Interviewer: The target is an ArsC family reductase from Methylomonas: MQTHPIIVYGIKNCDSVKKARAWLDGRQLGYRFHDYRVDGLEPALLQQFIDKLGMDAVLNQRSSSWRQLGDEQKSDLTPEKTLQLMLSIPTLIKRPIVAIGDQLLIGFNPDQYAAML

The starting nanobody, with both chains numbered sequentially, is: QVQLVESGGGLVQAGGSLRLSCGASGTIVGLAAAGWYRQASGKQRELVASIKLLDIIEYADSVKGRFTISRDNAKNTVYLQMNSLKPEDTAVYYCKATTLERGRPVAYWGQGTQVTVSS

Computed backbone of the complex, before any changes:
């Protein structure tokens, strides 16, 4: 039995999320999947991601959703405004974020996963 | 920056025991994995024992049944109990710690401690 719960946060159809889940499945490691769009995301949890990982890591500025934002939506961004944008547009949130107990791992890299899991 | 410090090495007769300790000089946040590696003269560094995030413990085949890795989370200390030591265990033993820093793994190595097993 695993000593720490694993939660995979992301969006179901994202390639990096699929790869992370396949890696865990291949190692027979149990996890819960939390889809930002389906299961929602509490503001406090997203703030926790930001506090631990940094806004620059959590905000996915390479997403098409980021590129489709107008200049007005991107102007005068405060941390609070950015948080609200990510809550309303979950594809702005980096994925996967993998929680292992109290610790967070961002992204998927099989060598990094193998070193720690 | 976190600095790892090994202790407990030295000279011991074959069949004897040593206990290595690895402590951190700074605050460790996000400890994900810890382990012991060794490097004998003229050889590559090899894994001896590790503890990973899911408390999975691995040992090199050459030390199974003789060495025991453990940790004390309250003291942020990792131990290697080495029993039934053999001359081929002679090496510099290194502590490694991997932390999750801003969600990404960062590895730290100690300076090493010499273990010499005399026949």

Designer: Every structure and binding outcome here is computed, not measured.

Interviewer: Binder Ala34, in CDR1, has no steady target contact. Is p.Ala34Val predicted to bind more strongly than the starting design?

Designer: Yes, and it becomes the running best. Val34 makes no steady contact either, but Ala33 replaces Ala32 against target Met116, and binder Leu53 loses target Leu117. The benefit may be indirect, through the loop's shape.

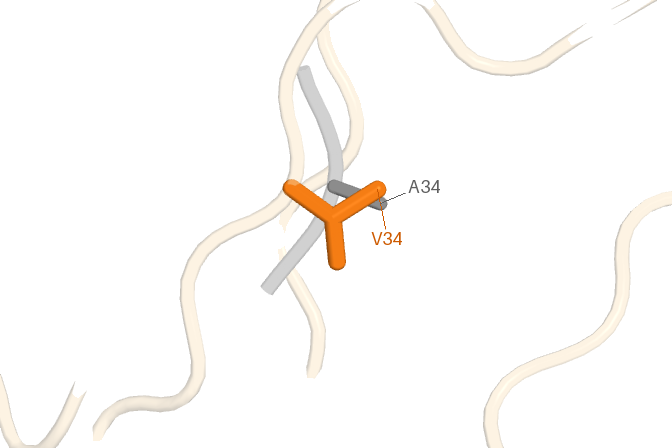
The p.Ala34Val edit, with no target residue near enough to draw; close-ups show old side chains gray, new ones orange and target residues blue. Only one of the repeated predictions is pictured each time, with dashes for its possible hydrogen bonds; the text goes by what most predictions agree on, which may be fewer bonds.

Interviewer: Binder Lys52, in CDR2, hydrogen-bonds to target Ala114's backbone and rests against Met116 and Leu117. Arg102, in CDR3, touches target Leu53 and bonds to its backbone. Does p.Lys52Tyr/p.Arg102Tyr improve predicted binding?

Designer: No, it makes it worse. The nanobody docks differently, with Tyr52 against target Ser88 and Ile89 and Tyr102 lacking steady contact. Losing both hydrogen bonds may unsettle the original pose.

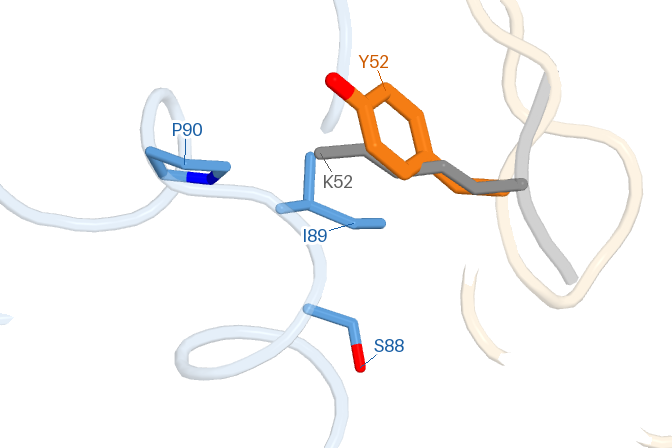
The p.Lys52Tyr edit near target Ser88, Ile89 and Pro90, with the old binder overlaid on the new pose.

Interviewer: Binder Thr98, in CDR3, lies against target Met116. Is p.Thr98Val favourable in the model?

Designer: It is neutral and isn't kept. Similarly shaped valine holds that contact, suggesting the hydroxyl matters little. Binder Leu31 also touches target Gln103.

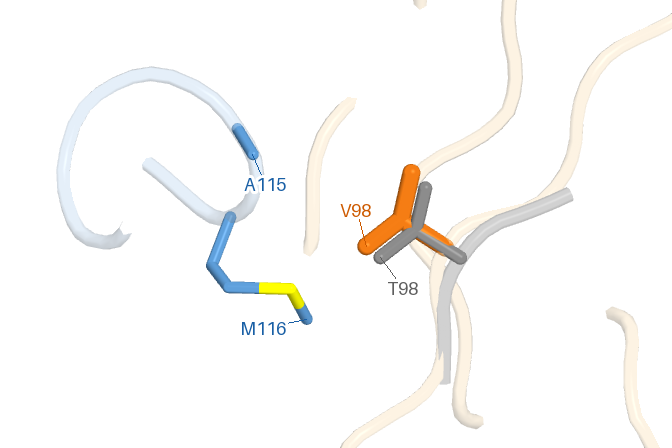
The p.Thr98Val edit beside target Ala115 and Met116.

Interviewer: Next to Lys52, binder Leu53 touches target Ile100 and Met116 and shares a backbone hydrogen bond with Met116. Is p.Lys52Gln/p.Leu53Val a stronger predicted binder than the running best?

Designer: No, weaker. Gln52 preserves lysine's contacts and binder Leu31 gains target Gln103, but Val53 holds only Met116. Valine may be too short to reach Ile100, though losing lysine's charge could also matter.

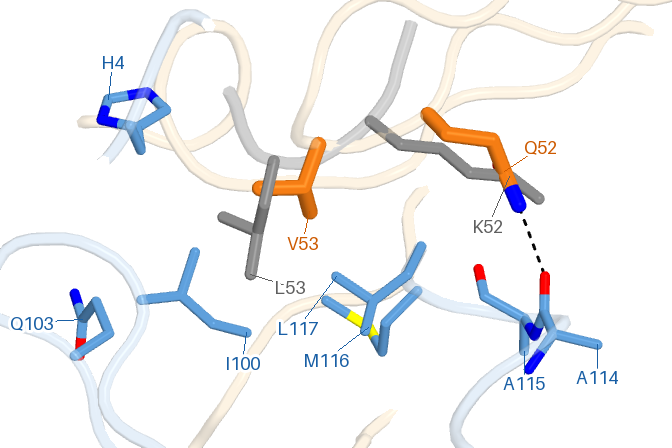
The p.Lys52Gln/p.Leu53Val edits near target Ile100, Ala114, Met116 and Leu117.

Interviewer: Binder Gly103, in CDR3, pairs backbone to backbone with Ile106 on a target strand. Does p.Gly103Leu improve modelled binding?

Designer: No, it makes it far worse, and no reliable pose emerges. This close approach probably needs glycine's small size or backbone flexibility.

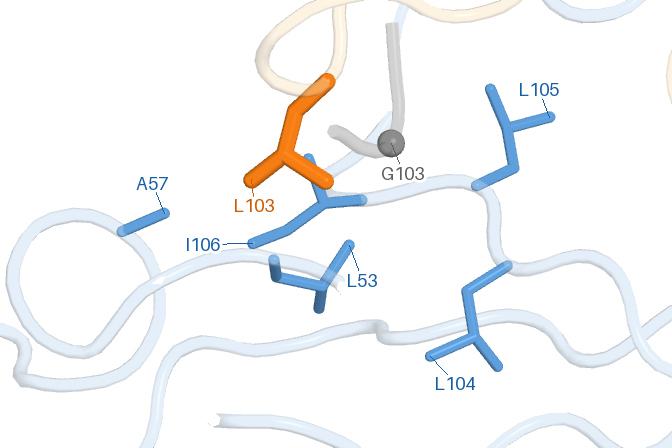
The p.Gly103Leu edit overlaid on the earlier pose, near target Leu53, Leu105 and Ile106.

Interviewer: Binder Leu100, in CDR3, sits against target Met116. Is p.Leu100Phe predicted to be favourable?

Designer: No, strongly unfavourable. Phe100 reaches target Leu105 and Gln112 as well as Met116, but binder Arg104 loses its hydrogen bond to target Ile106's backbone. The ring may push the loop out of position.

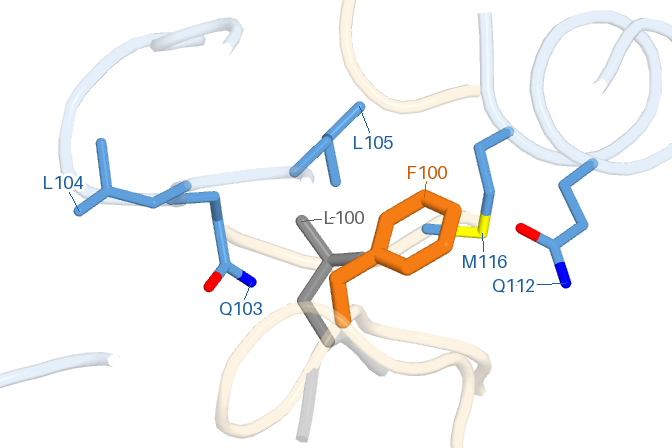
The p.Leu100Phe edit near target Leu105, Gln112 and Met116.

Interviewer: Binder Leu54, in CDR2, touches target Ile6, and Gly103 has its backbone bond to Ile106. Is p.Leu54Phe/p.Gly103Ala expected to bind more strongly?

Designer: No, far more weakly, with no dependable pose. Given the Leu103 result, even alanine may be too much there, but Phe54 could share the blame.

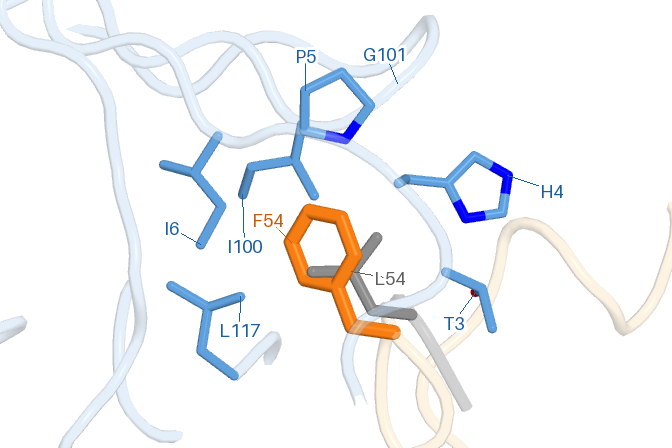
The p.Leu54Phe edit near target Thr3, His4, Ile6 and Ile100.

Interviewer: Back at binder Leu53, against target Ile100 and Met116, does p.Leu53Trp improve predicted binding?

Designer: No, it makes it far worse. Trp53 keeps the backbone bond and touches target His4, Ile100 and Gln103, but no longer packs against Met116. Binder Leu54 loses target Ile6, and Arg104 its bond to Ile106. The bulk probably dislodges other parts of the interface.

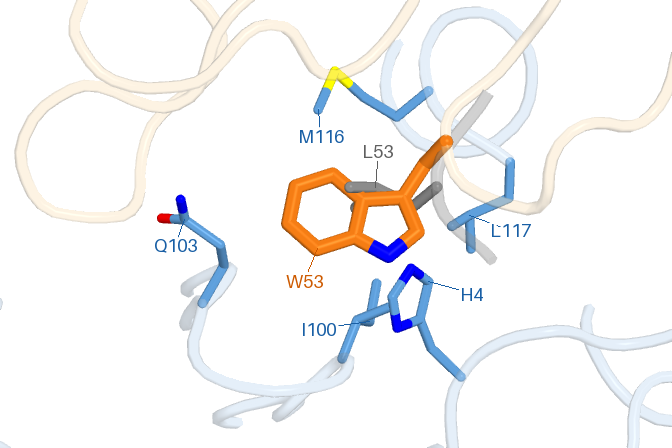
The p.Leu53Trp edit near target His4, Ile100, Gln103 and Met116.

Interviewer: Binder Arg104, in CDR3, lies along target Ile106 and bonds to its backbone, but is near the like-charged target Lys94. Is p.Arg104Gly favourable in the model?

Designer: No, strongly unfavourable, and the pose becomes uncertain. Arginine's grip apparently outweighs any repulsion, and a second consecutive glycine may loosen the loop.

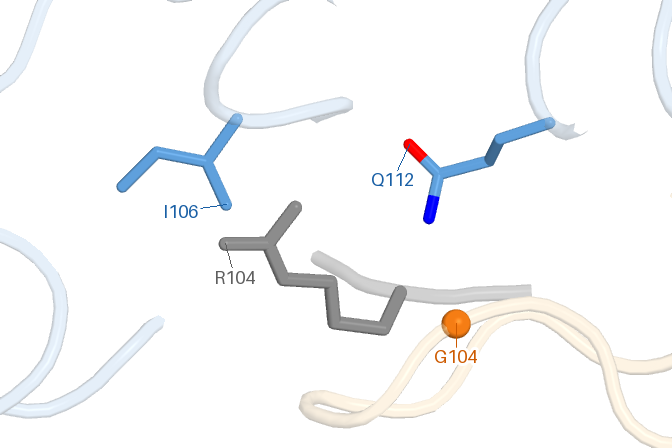
The p.Arg104Gly edit near target Ile106 and Gln112.

Interviewer: Binder Leu53 holds target Ile100 and Met116, while Arg102 holds target Leu53. Is p.Leu53Tyr/p.Arg102Ser a stronger predicted binder?

Designer: No, weaker. Tyr53 retains Ile100 and the backbone bond but loses packing against Met116. Ser102 only grazes target Lys52 and Leu53, and binder Arg104 lets go of Ile106. Either edit could be responsible.

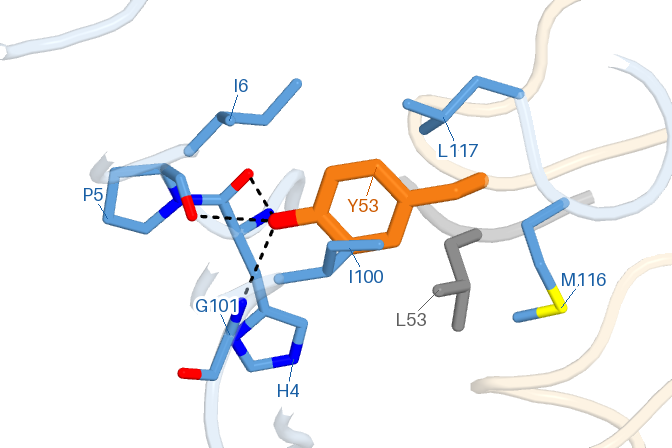
The p.Leu53Tyr edit near target His4, Ile100 and Met116.

Interviewer: Binder Leu31, in CDR1, has no steady contact, and Ile56, in CDR2, just brushes target Leu29 and Leu117. Does p.Leu31Arg/p.Ile56Met improve modelled binding?

Designer: Yes, and this becomes the running best. Arg31 lies against target Gln103 and hydrogen-bonds to it through its own backbone, while Met56 settles onto target Leu29. Longer, flexible side chains plausibly reach the interface's edges better, though neither edit can be credited alone.

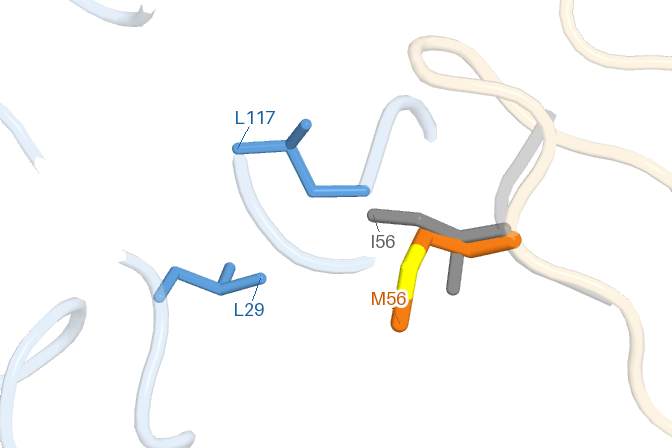
The p.Ile56Met edit near target Leu29 and Leu117.

Interviewer: Binder Thr98 rests on target Met116, which neighbouring Thr99 only skims. Is p.Thr98Val/p.Thr99Val predicted to be favourable?

Designer: It is neutral, so the running best stands. Val98 keeps Met116, and Val99 has no steady contact. The added hydrophobicity seems to find nothing more to cover.

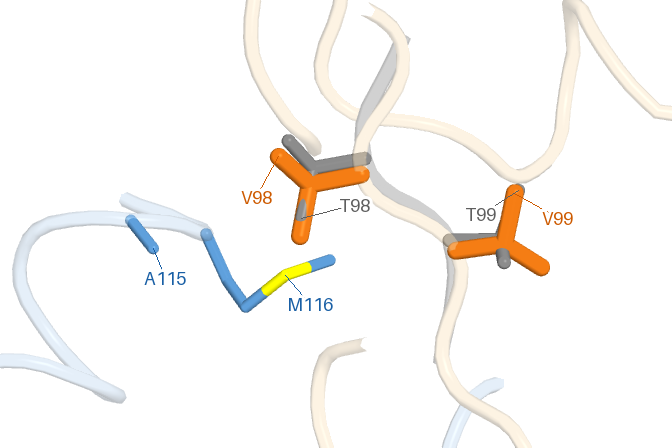
The p.Thr98Val/p.Thr99Val edits beside target Ala115 and Met116.

Interviewer: Taking that Met116 contact alone, is p.Thr98Val expected to bind more strongly than the running best?

Designer: No, equivalently. Valine again touches target Met116, so shape seems to matter more than polarity here.

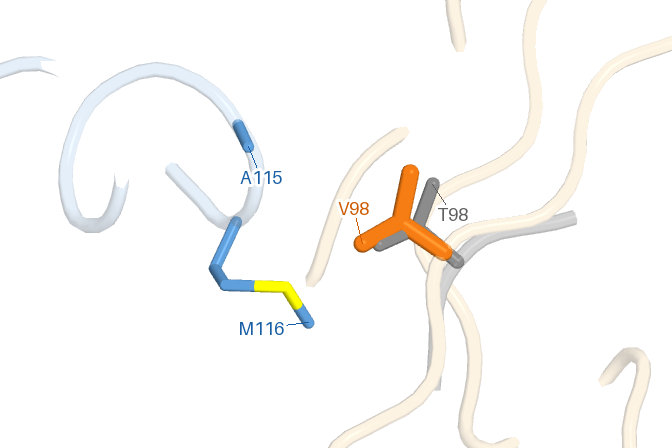
The p.Thr98Val edit next to target Ala115 and Met116.

Interviewer: And at binder Thr99, with its glancing contact, does p.Thr99Val alone improve predicted binding?

Designer: No, it's roughly neutral. Val99 also just skims target Met116, probably too lightly to matter.

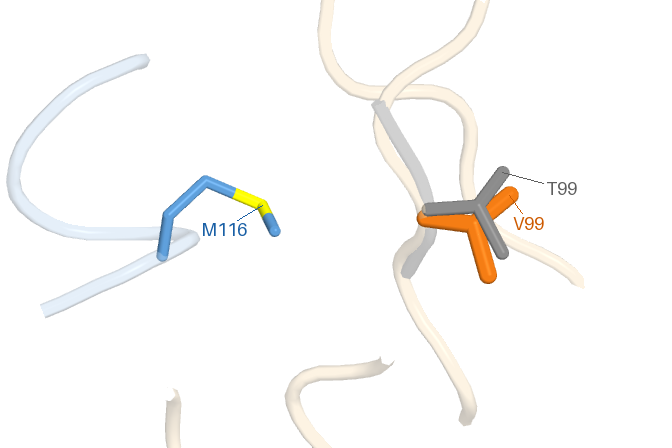
The p.Thr99Val edit near target Met116.

Interviewer: Binder Lys52 still bonds to target Ala114 and touches Met116 and Leu117, while Leu100 now covers target Leu105 and Met116. Is p.Lys52Met/p.Leu100Asp favourable in the model?

Designer: No, strongly unfavourable, with no trustworthy pose. Methionine cannot donate lysine's hydrogen bond, and aspartate brings charge to a hydrophobic patch. Either could explain it.

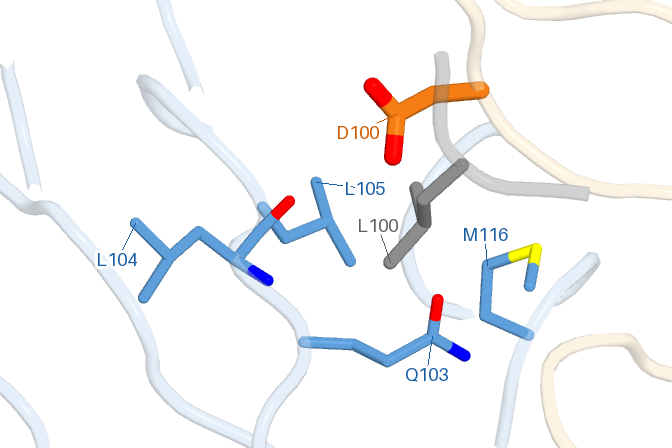
The p.Leu100Asp edit overlaid on the earlier pose, near target Leu105 and Met116.

Interviewer: Binder Leu54 now touches target Thr3, His4, Ile6 and Ile100. Arg102 bonds to target Leu53's backbone and forms a salt bridge with Asp56. Is p.Leu54Asn/p.Arg102Met a stronger predicted binder?

Designer: No, equivalent, and it isn't kept. Asn54 moves to target Gln2 and Leu117, and Met102 leans on target Leu53. Binder Met56 loses Leu29, but Arg31 gains a hydrogen bond to target Gln103, and Asp55 one to Thr3. These gains may offset the losses.

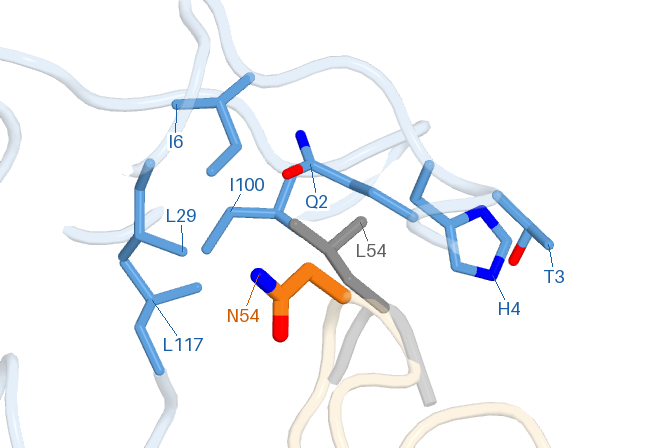
The p.Leu54Asn edit near target Gln2, Thr3, Ile6 and Leu117.

Interviewer: Binder Leu53 and Leu54 together cover target Met116, Ile100 and the stretch around His4. Does p.Leu53Tyr/p.Leu54Tyr improve predicted binding?

Designer: No, it makes it far worse. Tyr53 touches target Ile100 and bonds to Gly101's backbone, Tyr54 bonds to the backbones of His4 and Ile6, and binder Leu100 gains target Gln103 and Leu104. But Tyr53 and binder Pro105 both lose Met116, and Met56 loses Leu29. The new contacts apparently cannot replace that hold on Met116.

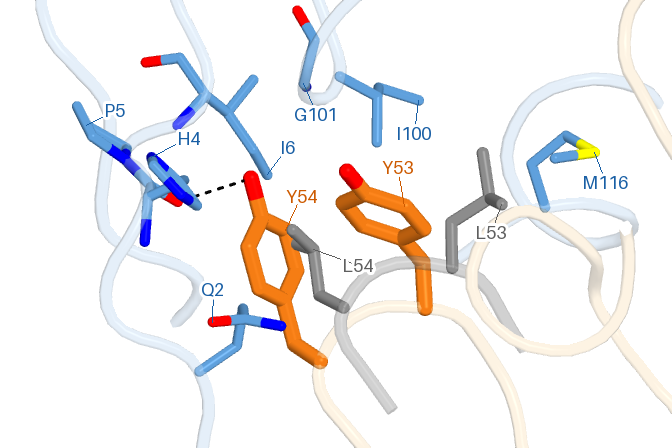
The p.Leu53Tyr/p.Leu54Tyr edits near target His4, Ile6, Ile100, Gly101 and Met116.

Interviewer: Which design is best overall?

Designer: It carries p.Leu31Arg/p.Ala34Val/p.Ile56Met and is predicted to bind far better than the start, with a confidently modelled interface: QVQLVESGGGLVQAGGSLRLSCGASGTIVGRAAVGWYRQASGKQRELVASIKLLDMIEYADSVKGRFTISRDNAKNTVYLQMNSLKPEDTAVYYCKATTLERGRPVAYWGQGTQVTVSS

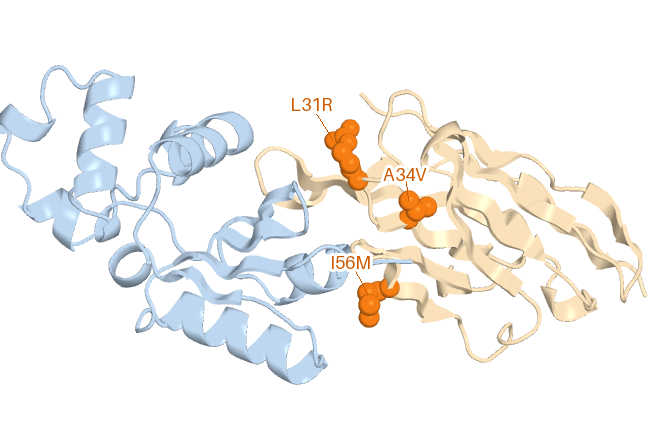
The whole final complex, with the target pale blue, the binder pale orange and side chains that differ from the start as orange spheres.

Interviewer: What does this target want from a binder?

Designer: The predictions favor surrounding target Met116 with binder Ala33, Lys52, Leu53, Thr98, Leu100 and Pro105. Leucine fits best among the residues tried at 53 and 100, and position 52 seems to want a long hydrogen-bond donor for target Ala114. A second anchor is target Ile106, held by binder Gly103's backbone and by Arg104, which also bonds to target Gln112.

They also favor Val34, and Arg31 with Met56 reaching target Gln103 and Leu29. Binder positions 98 and 99 accept threonine or valine, and Leu54 and Arg102 can give way together to asparagine and methionine.

They argue against aromatic rings at binder position 53 or 100, a side chain at 103, and stripping Arg104. Extra contacts don't appear to pay when they disturb the hold on target Met116 or Ile106.